An aspartate in a loop between two helices sits at the heart of this site on the target, a DUF2795 domain-containing protein from a Chloroflexota bacterium. The binder is a helical miniprotein of 91 residues. All structures and binding effects here are predicted by computer, not measured in a laboratory.

Target sequence: MARLSLATNGMQEMQASEAASQFVEGLDYPISKDAIIAAAREASVGPTLEEALKKLPEREYSGPEDLTQALNAAA

Starting binder sequence: SEEIRREAEEAMEEFKAALDEARGQDEQAYELLTIKLGNFLYGVRETGRIPEEKARRILARMRRLVRRIDSERLRRAFERLRRAVLRFAAQ

Computed backbone of the complex, before any changes:
Amino acid sequence: MARLSLATNGMQEMQASEAASQFVEGLDYPISKDAIIAAAREASVGPTLEEALKKLPEREYSGPEDLTQALNAAA
Amino acid sequence: SEEIRREAEEAMEEFKAALDEARGQDEQAYELLTIKLGNFLYGVRETGRIPEEKARRILARMRRLVRRIDSERLRRAFERLRRAVLRFAAQ
């Protein structure tokens, strides 16, 4: 299973990774980049994840693993 | 139509307000509900369209989450949201 990685402190990294994973798992796929960003803004996921989402390719994402791999590749 | 879109937005705004008032009871349900609300907001505000089959699936998942929160306001807001979203999706 692919893991989302965002640069943070050790304890903050664990909490940020869990929150980001919960967000990615909570989306209703398939979903476009712009719809993901809209969901992130409504959920107030924070600037680190929001900035990572802005770097995504403009396409439709088919599931949590697809999105996680794309987020890791864009980082 | 403009009336259908406006009602959908108003229903979403009331749902968010009710959800925020009930925050603290179930943080996971709160987060999941805000994520799903964002999908509807995108459809109403940006694309003008919500696929009906997807809307029904999301609403069913939202109903289960709303049941985890003890809030009469949130339950009423959800039923209003459900009617508004389905009406929007049907046009």

That aspartate is target D28. In the starting model, binder K36 and R61 form salt bridges with it, while K54 and I58 rest against it. The binder's second helix also lies across the target helices on either side of the loop. Each design below makes one change to the parent sequence, meaning the best binder so far, and is compared with it.

## E31Q

Would E31Q help or hurt the interaction with the target?

It is predicted to help greatly. On the binder's second helix, glutamate and glutamine alike only graze target Q22, so the contacts do not explain the gain. Shedding a negative charge may suit a site that carries the acidic D28, D34 and E42. E31Q joins the parent sequence.

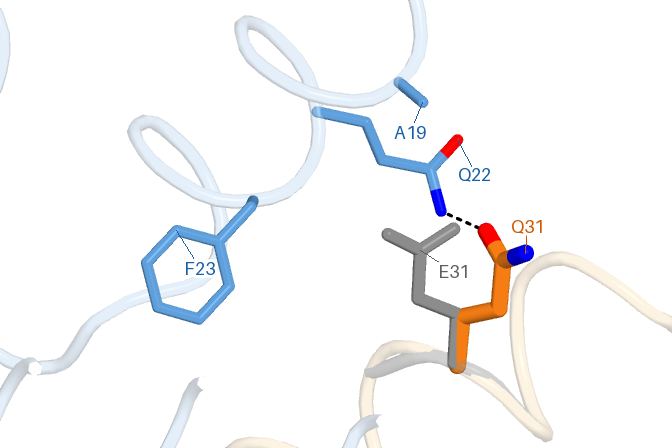
E31Q near target A19, Q22 and F23, with the old side chain in gray, the new one in orange and target residues in blue. The close-ups each come from a single predicted structure, whose polar contacts are dashed; a bond that most other predictions lack is treated as absent in the text.

## Y42F

Is Y42F a good idea or a bad idea for binding?

A bad idea: predicted binding drops sharply. From the second helix, either ring lies against target D34, A35 and A38. Only the hydroxyl is removed, which suggests that a polar tip suits this spot, although no specific hydrogen bond accounts for it. The parent sequence keeps Y42.

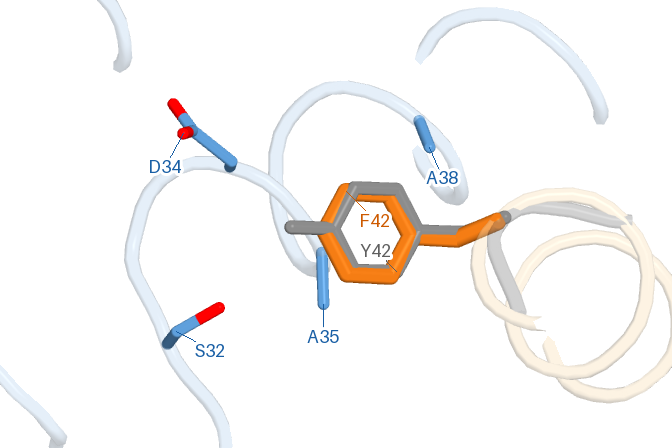
Y42F beside target S32, D34, A35 and A38.

## K54E

Is K54E bad news for binding?

Yes, modelled binding suffers badly. K54, on the binder's third helix, hydrogen-bonds to the backbone of target D28 and P30 and leans on D28. The variant cannot be placed reliably, but glutamate cannot donate those bonds and would probably be repelled by the aspartate. The lysine stays.

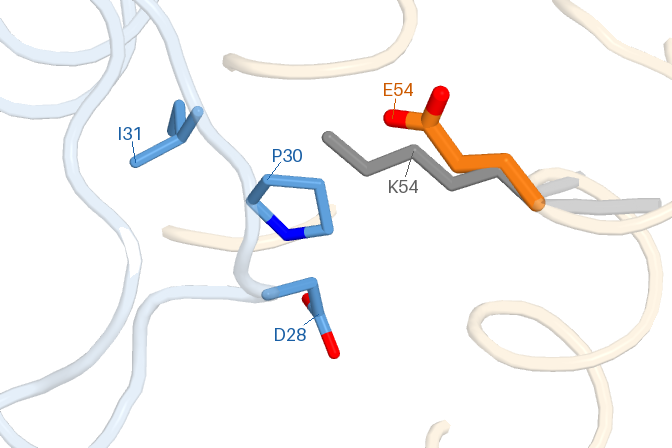
K54E with target D28, P30 and I31.

## L37K

Would L37K strengthen or weaken the interaction?

It is predicted to weaken it greatly. L37, on the binder's second helix, only brushes target E42, whereas lysine forms a salt bridge with it. An exposed ion pair may be worth too little to repay the loss of a leucine that could support the binder's own fold. The change is dropped.

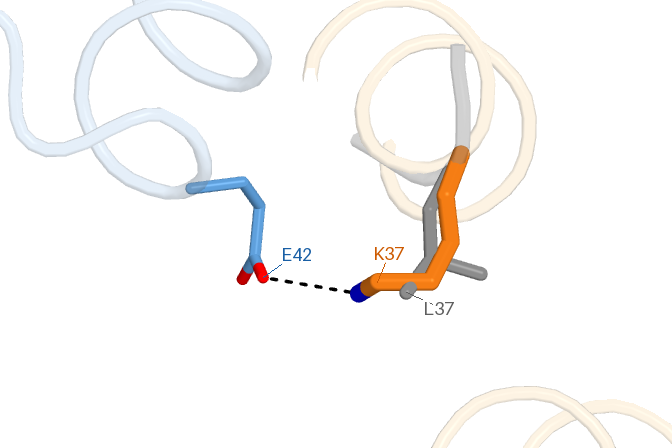
L37K next to target E42.

## K36H

What about K36H: good idea or bad?

Bad, with a large fall in expected affinity. From the second helix, binder K36 hydrogen-bonds to the backbone of target G26 and pairs with the charge of D28. Histidine touches and hydrogen-bonds to D28, but both the salt bridge and the backbone bond are gone. Being shorter and mostly neutral, it seems a poor substitute, and K36 remains.

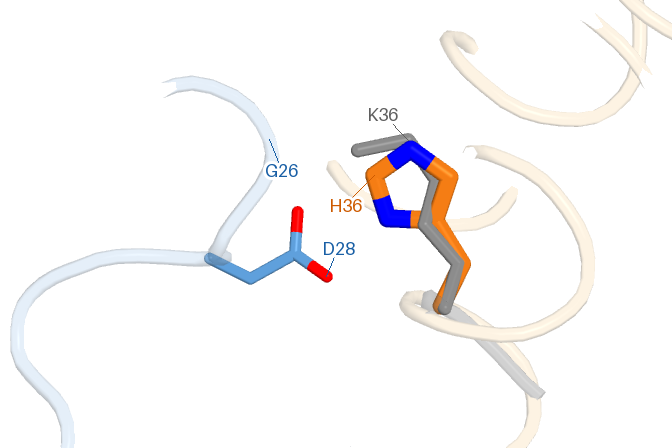
K36H with target G26 and D28.

## I35H

Does I35H spell trouble for binding?

Yes, computed binding is far weaker. I35, on the binder's second helix, nestles against target F23, G26 and L27. The histidine variant has no trustworthy modelled arrangement, though a polar ring is plausibly a poor match for this nonpolar patch. The parent sequence is unchanged.

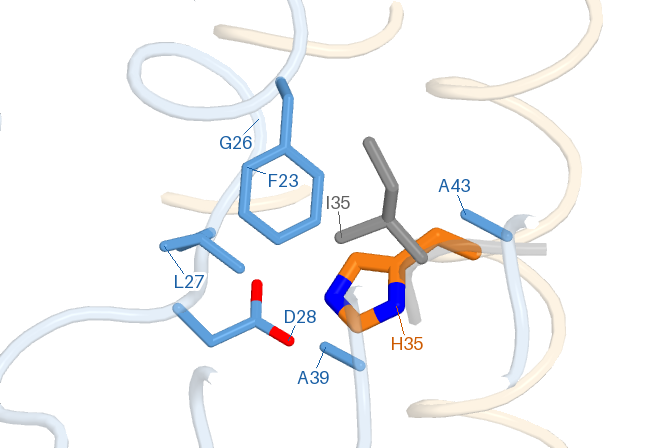
I35H among target F23, G26, L27 and their neighbours.

## K36A

Would K36A help or hurt?

It would hurt a great deal, according to the prediction. How this variant sits on the target is uncertain, but a methyl group can supply neither lysine's salt bridge to target D28 nor its bond to the G26 backbone. Together with K36H, this points to a need for both reach and positive charge. The lysine is kept.

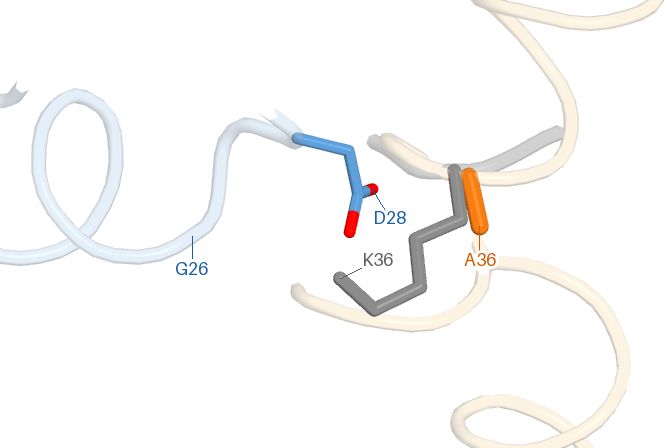
K36A laid onto the earlier design's pose, with target G26 and D28.

## Q28N

Is Q28N a good move or a bad one for binding?

A bad one: predicted binding drops. The binder's Q28, on its second helix, lightly touches target Q22, while asparagine makes no lasting contact. The same amide on a shorter stem may fall out of reach, though so faint a contact is a thin explanation. The glutamine stays.

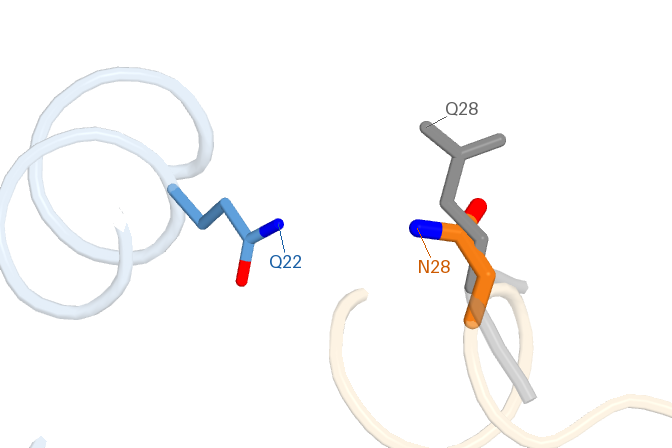
Binder change Q28N near target Q22.

## N39Q

Is N39Q bad news for binding?

No, good news: predicted binding rises. N39, on the binder's second helix, has no stable hold on the target. Glutamine settles against target L27, D28 and I31 and hydrogen-bonds to both the backbone and the side chain of D28. Its extra methylene apparently brings the amide within reach of the loop. The parent sequence becomes E31Q/N39Q.

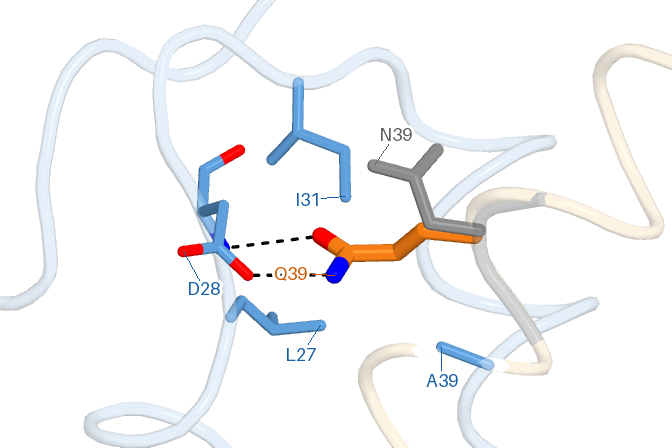
N39Q with target L27, D28, I31 and A39.

## G38Y

Would G38Y aid or hinder the interaction?

It is expected to hinder it severely. Binder G38, on the second helix, skims target A38, A39 and E42. No dependable structure emerges for the variant, but a bulky ring may not fit where glycine lets the helices approach closely. The glycine is retained.

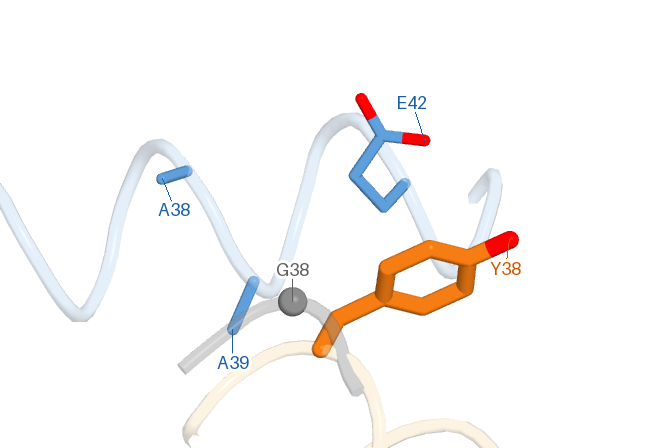
G38Y facing target A38, A39 and E42.

## R57Y

And R57Y: good idea or bad idea?

Neither, really, as modelled binding holds steady. R57, on the binder's third helix, hydrogen-bonds to the backbone of target Y29. Tyrosine instead rests on target D28, and binder R61 loses its salt bridge to that residue. The new packing may roughly offset the lost polar contacts. The change is not carried forward.

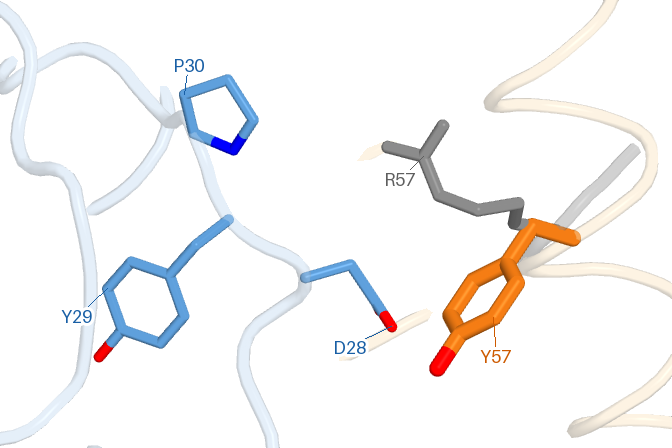
R57Y beside target D28, Y29 and P30.

## Q39E

Is Q39E a problem for binding?

No, the prediction is about neutral. Like the binder's glutamine, glutamate contacts target D28 and I31 and bonds to the D28 backbone. It gives up the contact with target L27 and the bond to the D28 side chain, and brings like charges together. That it fares as well suggests that length and shape count for more than charge here. The parent sequence keeps Q39.

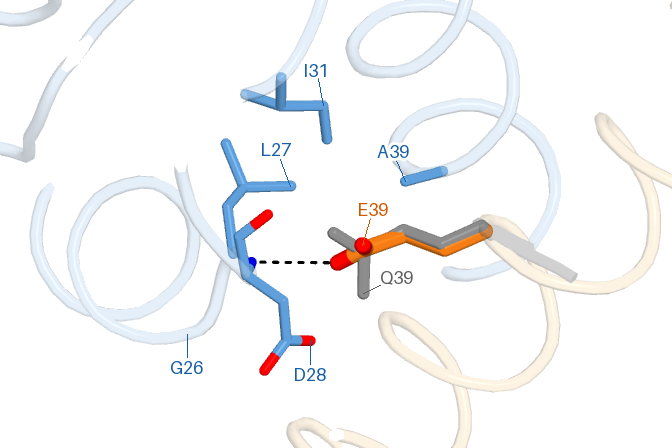
Q39E with target G26, L27, D28, I31 and A39.

## Q39H

Would Q39H help or hurt the hold on the target?

It is predicted to hurt badly. Histidine retains the bond to the backbone of target D28 and the contact with I31, but loses glutamine's packing against L27 and D28 and its bond to the D28 side chain. A rigid ring probably cannot follow the loop as glutamine and glutamate do. Q39 stays.

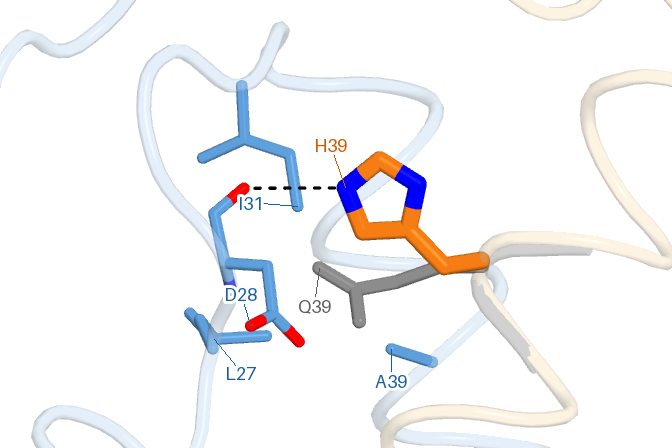
Q39H near target L27, D28, I31 and A39.

## I35L

Is I35L a good or a bad idea for affinity?

Bad: computed affinity falls. Leucine still meets target F23 and G26 but trades L27 for A39 and A43, and binder Q39 also slips off L27. Alongside I35H, this suggests that the patch prefers isoleucine's branching as well as its nonpolar character. The isoleucine remains.

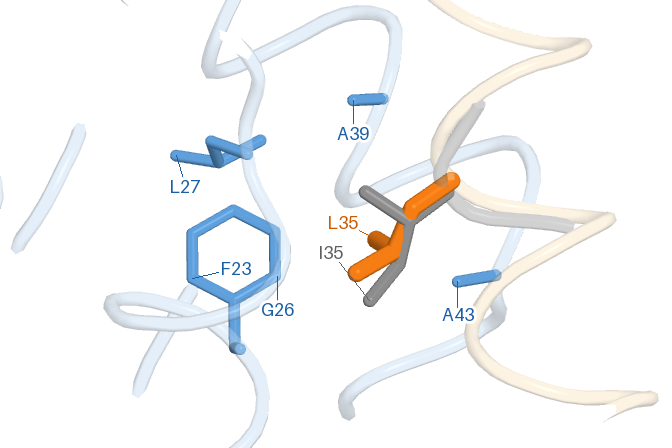
I35L among target F23, G26, L27, A39 and A43.

## T34Q

Is T34Q bad news for the interaction?

No, it is neutral news, with predicted binding about the same. Either side chain reaches from the second helix to lie against target A43. A salt bridge appears elsewhere, between binder K16 and target E42, without evident benefit. The parent sequence keeps T34.

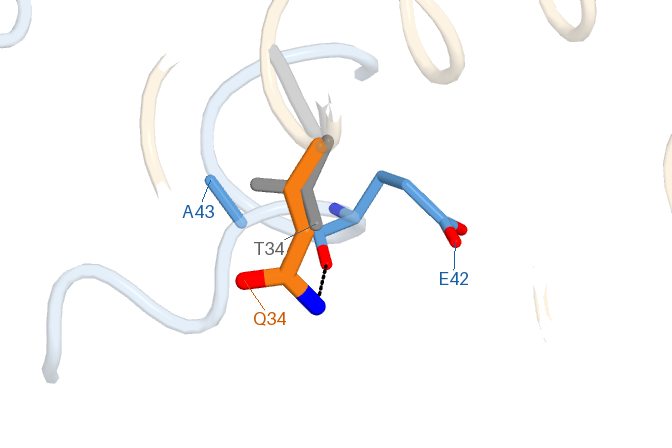
T34Q beside target E42 and A43.

## K54E alongside Q39

Would K54E help or hurt now that the parent sequence carries Q39?

It would hurt, again by a large predicted margin. Lysine's bonds to the backbone of target D28 and P30 disappear, and glutamate finds no persistent partner. Binder R61 gains packing against D28, but binder Q39 loses its contact with target L27 and its bond to the D28 side chain. The disturbance thus seems to spread along the loop, and K54 is retained.

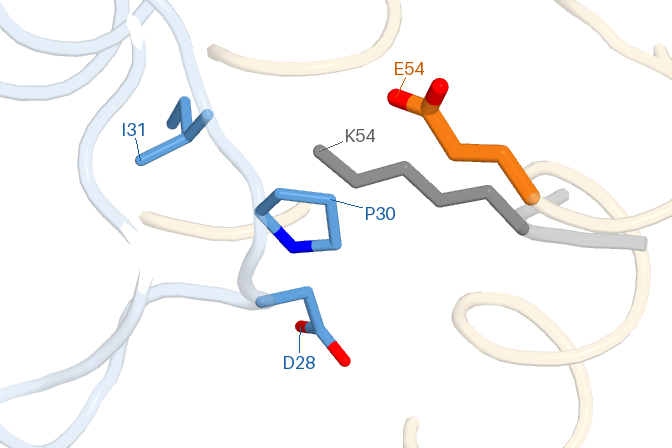
K54E near target D28, P30 and I31.

## What does this target want from a binder?

The best design overall is E31Q/N39Q, which is predicted to bind far better than the starting binder and has a confidently modelled interface.

Final binder sequence: SEEIRREAEEAMEEFKAALDEARGQDEQAYQLLTIKLGQFLYGVRETGRIPEEKARRILARMRRLVRRIDSERLRRAFERLRRAVLRFAAQ

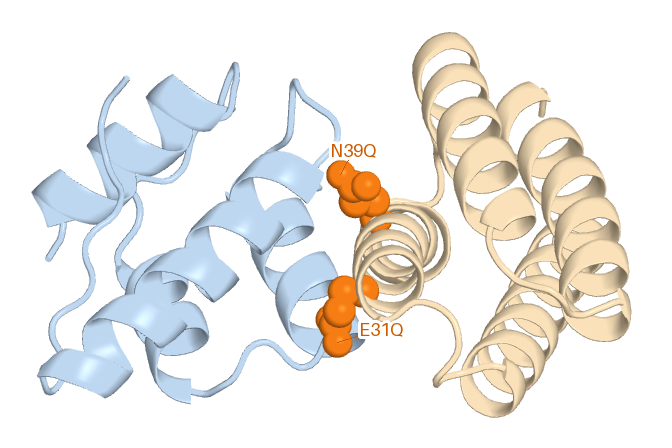
The whole final complex, with the target in pale blue, the binder in pale orange and the side chains changed by E31Q/N39Q as orange spheres.

The predictions favor a binder that surrounds target D28 and hydrogen-bonds to the backbone in and beside its loop. On the binder, that means lysines at 36 and 54 and a flexible side chain of glutamine's length at 39, where glutamate does about as well. They also favor isoleucine at 35 against target F23 and L27, tyrosine at 42 against target D34, A35 and A38, and neutral glutamine over glutamate at 31. Binder positions 34 and 57 look more forgiving, accepting glutamine and tyrosine respectively.

The changes to avoid in the binder, by these predictions, are an acid at 54, a shorter, neutral residue at 36, histidine at 35 or 39, a large ring at 38, and lysine at 37 despite its salt bridge. Even conservative swaps deserve care, since Y42F, I35L and Q28N all lower predicted binding.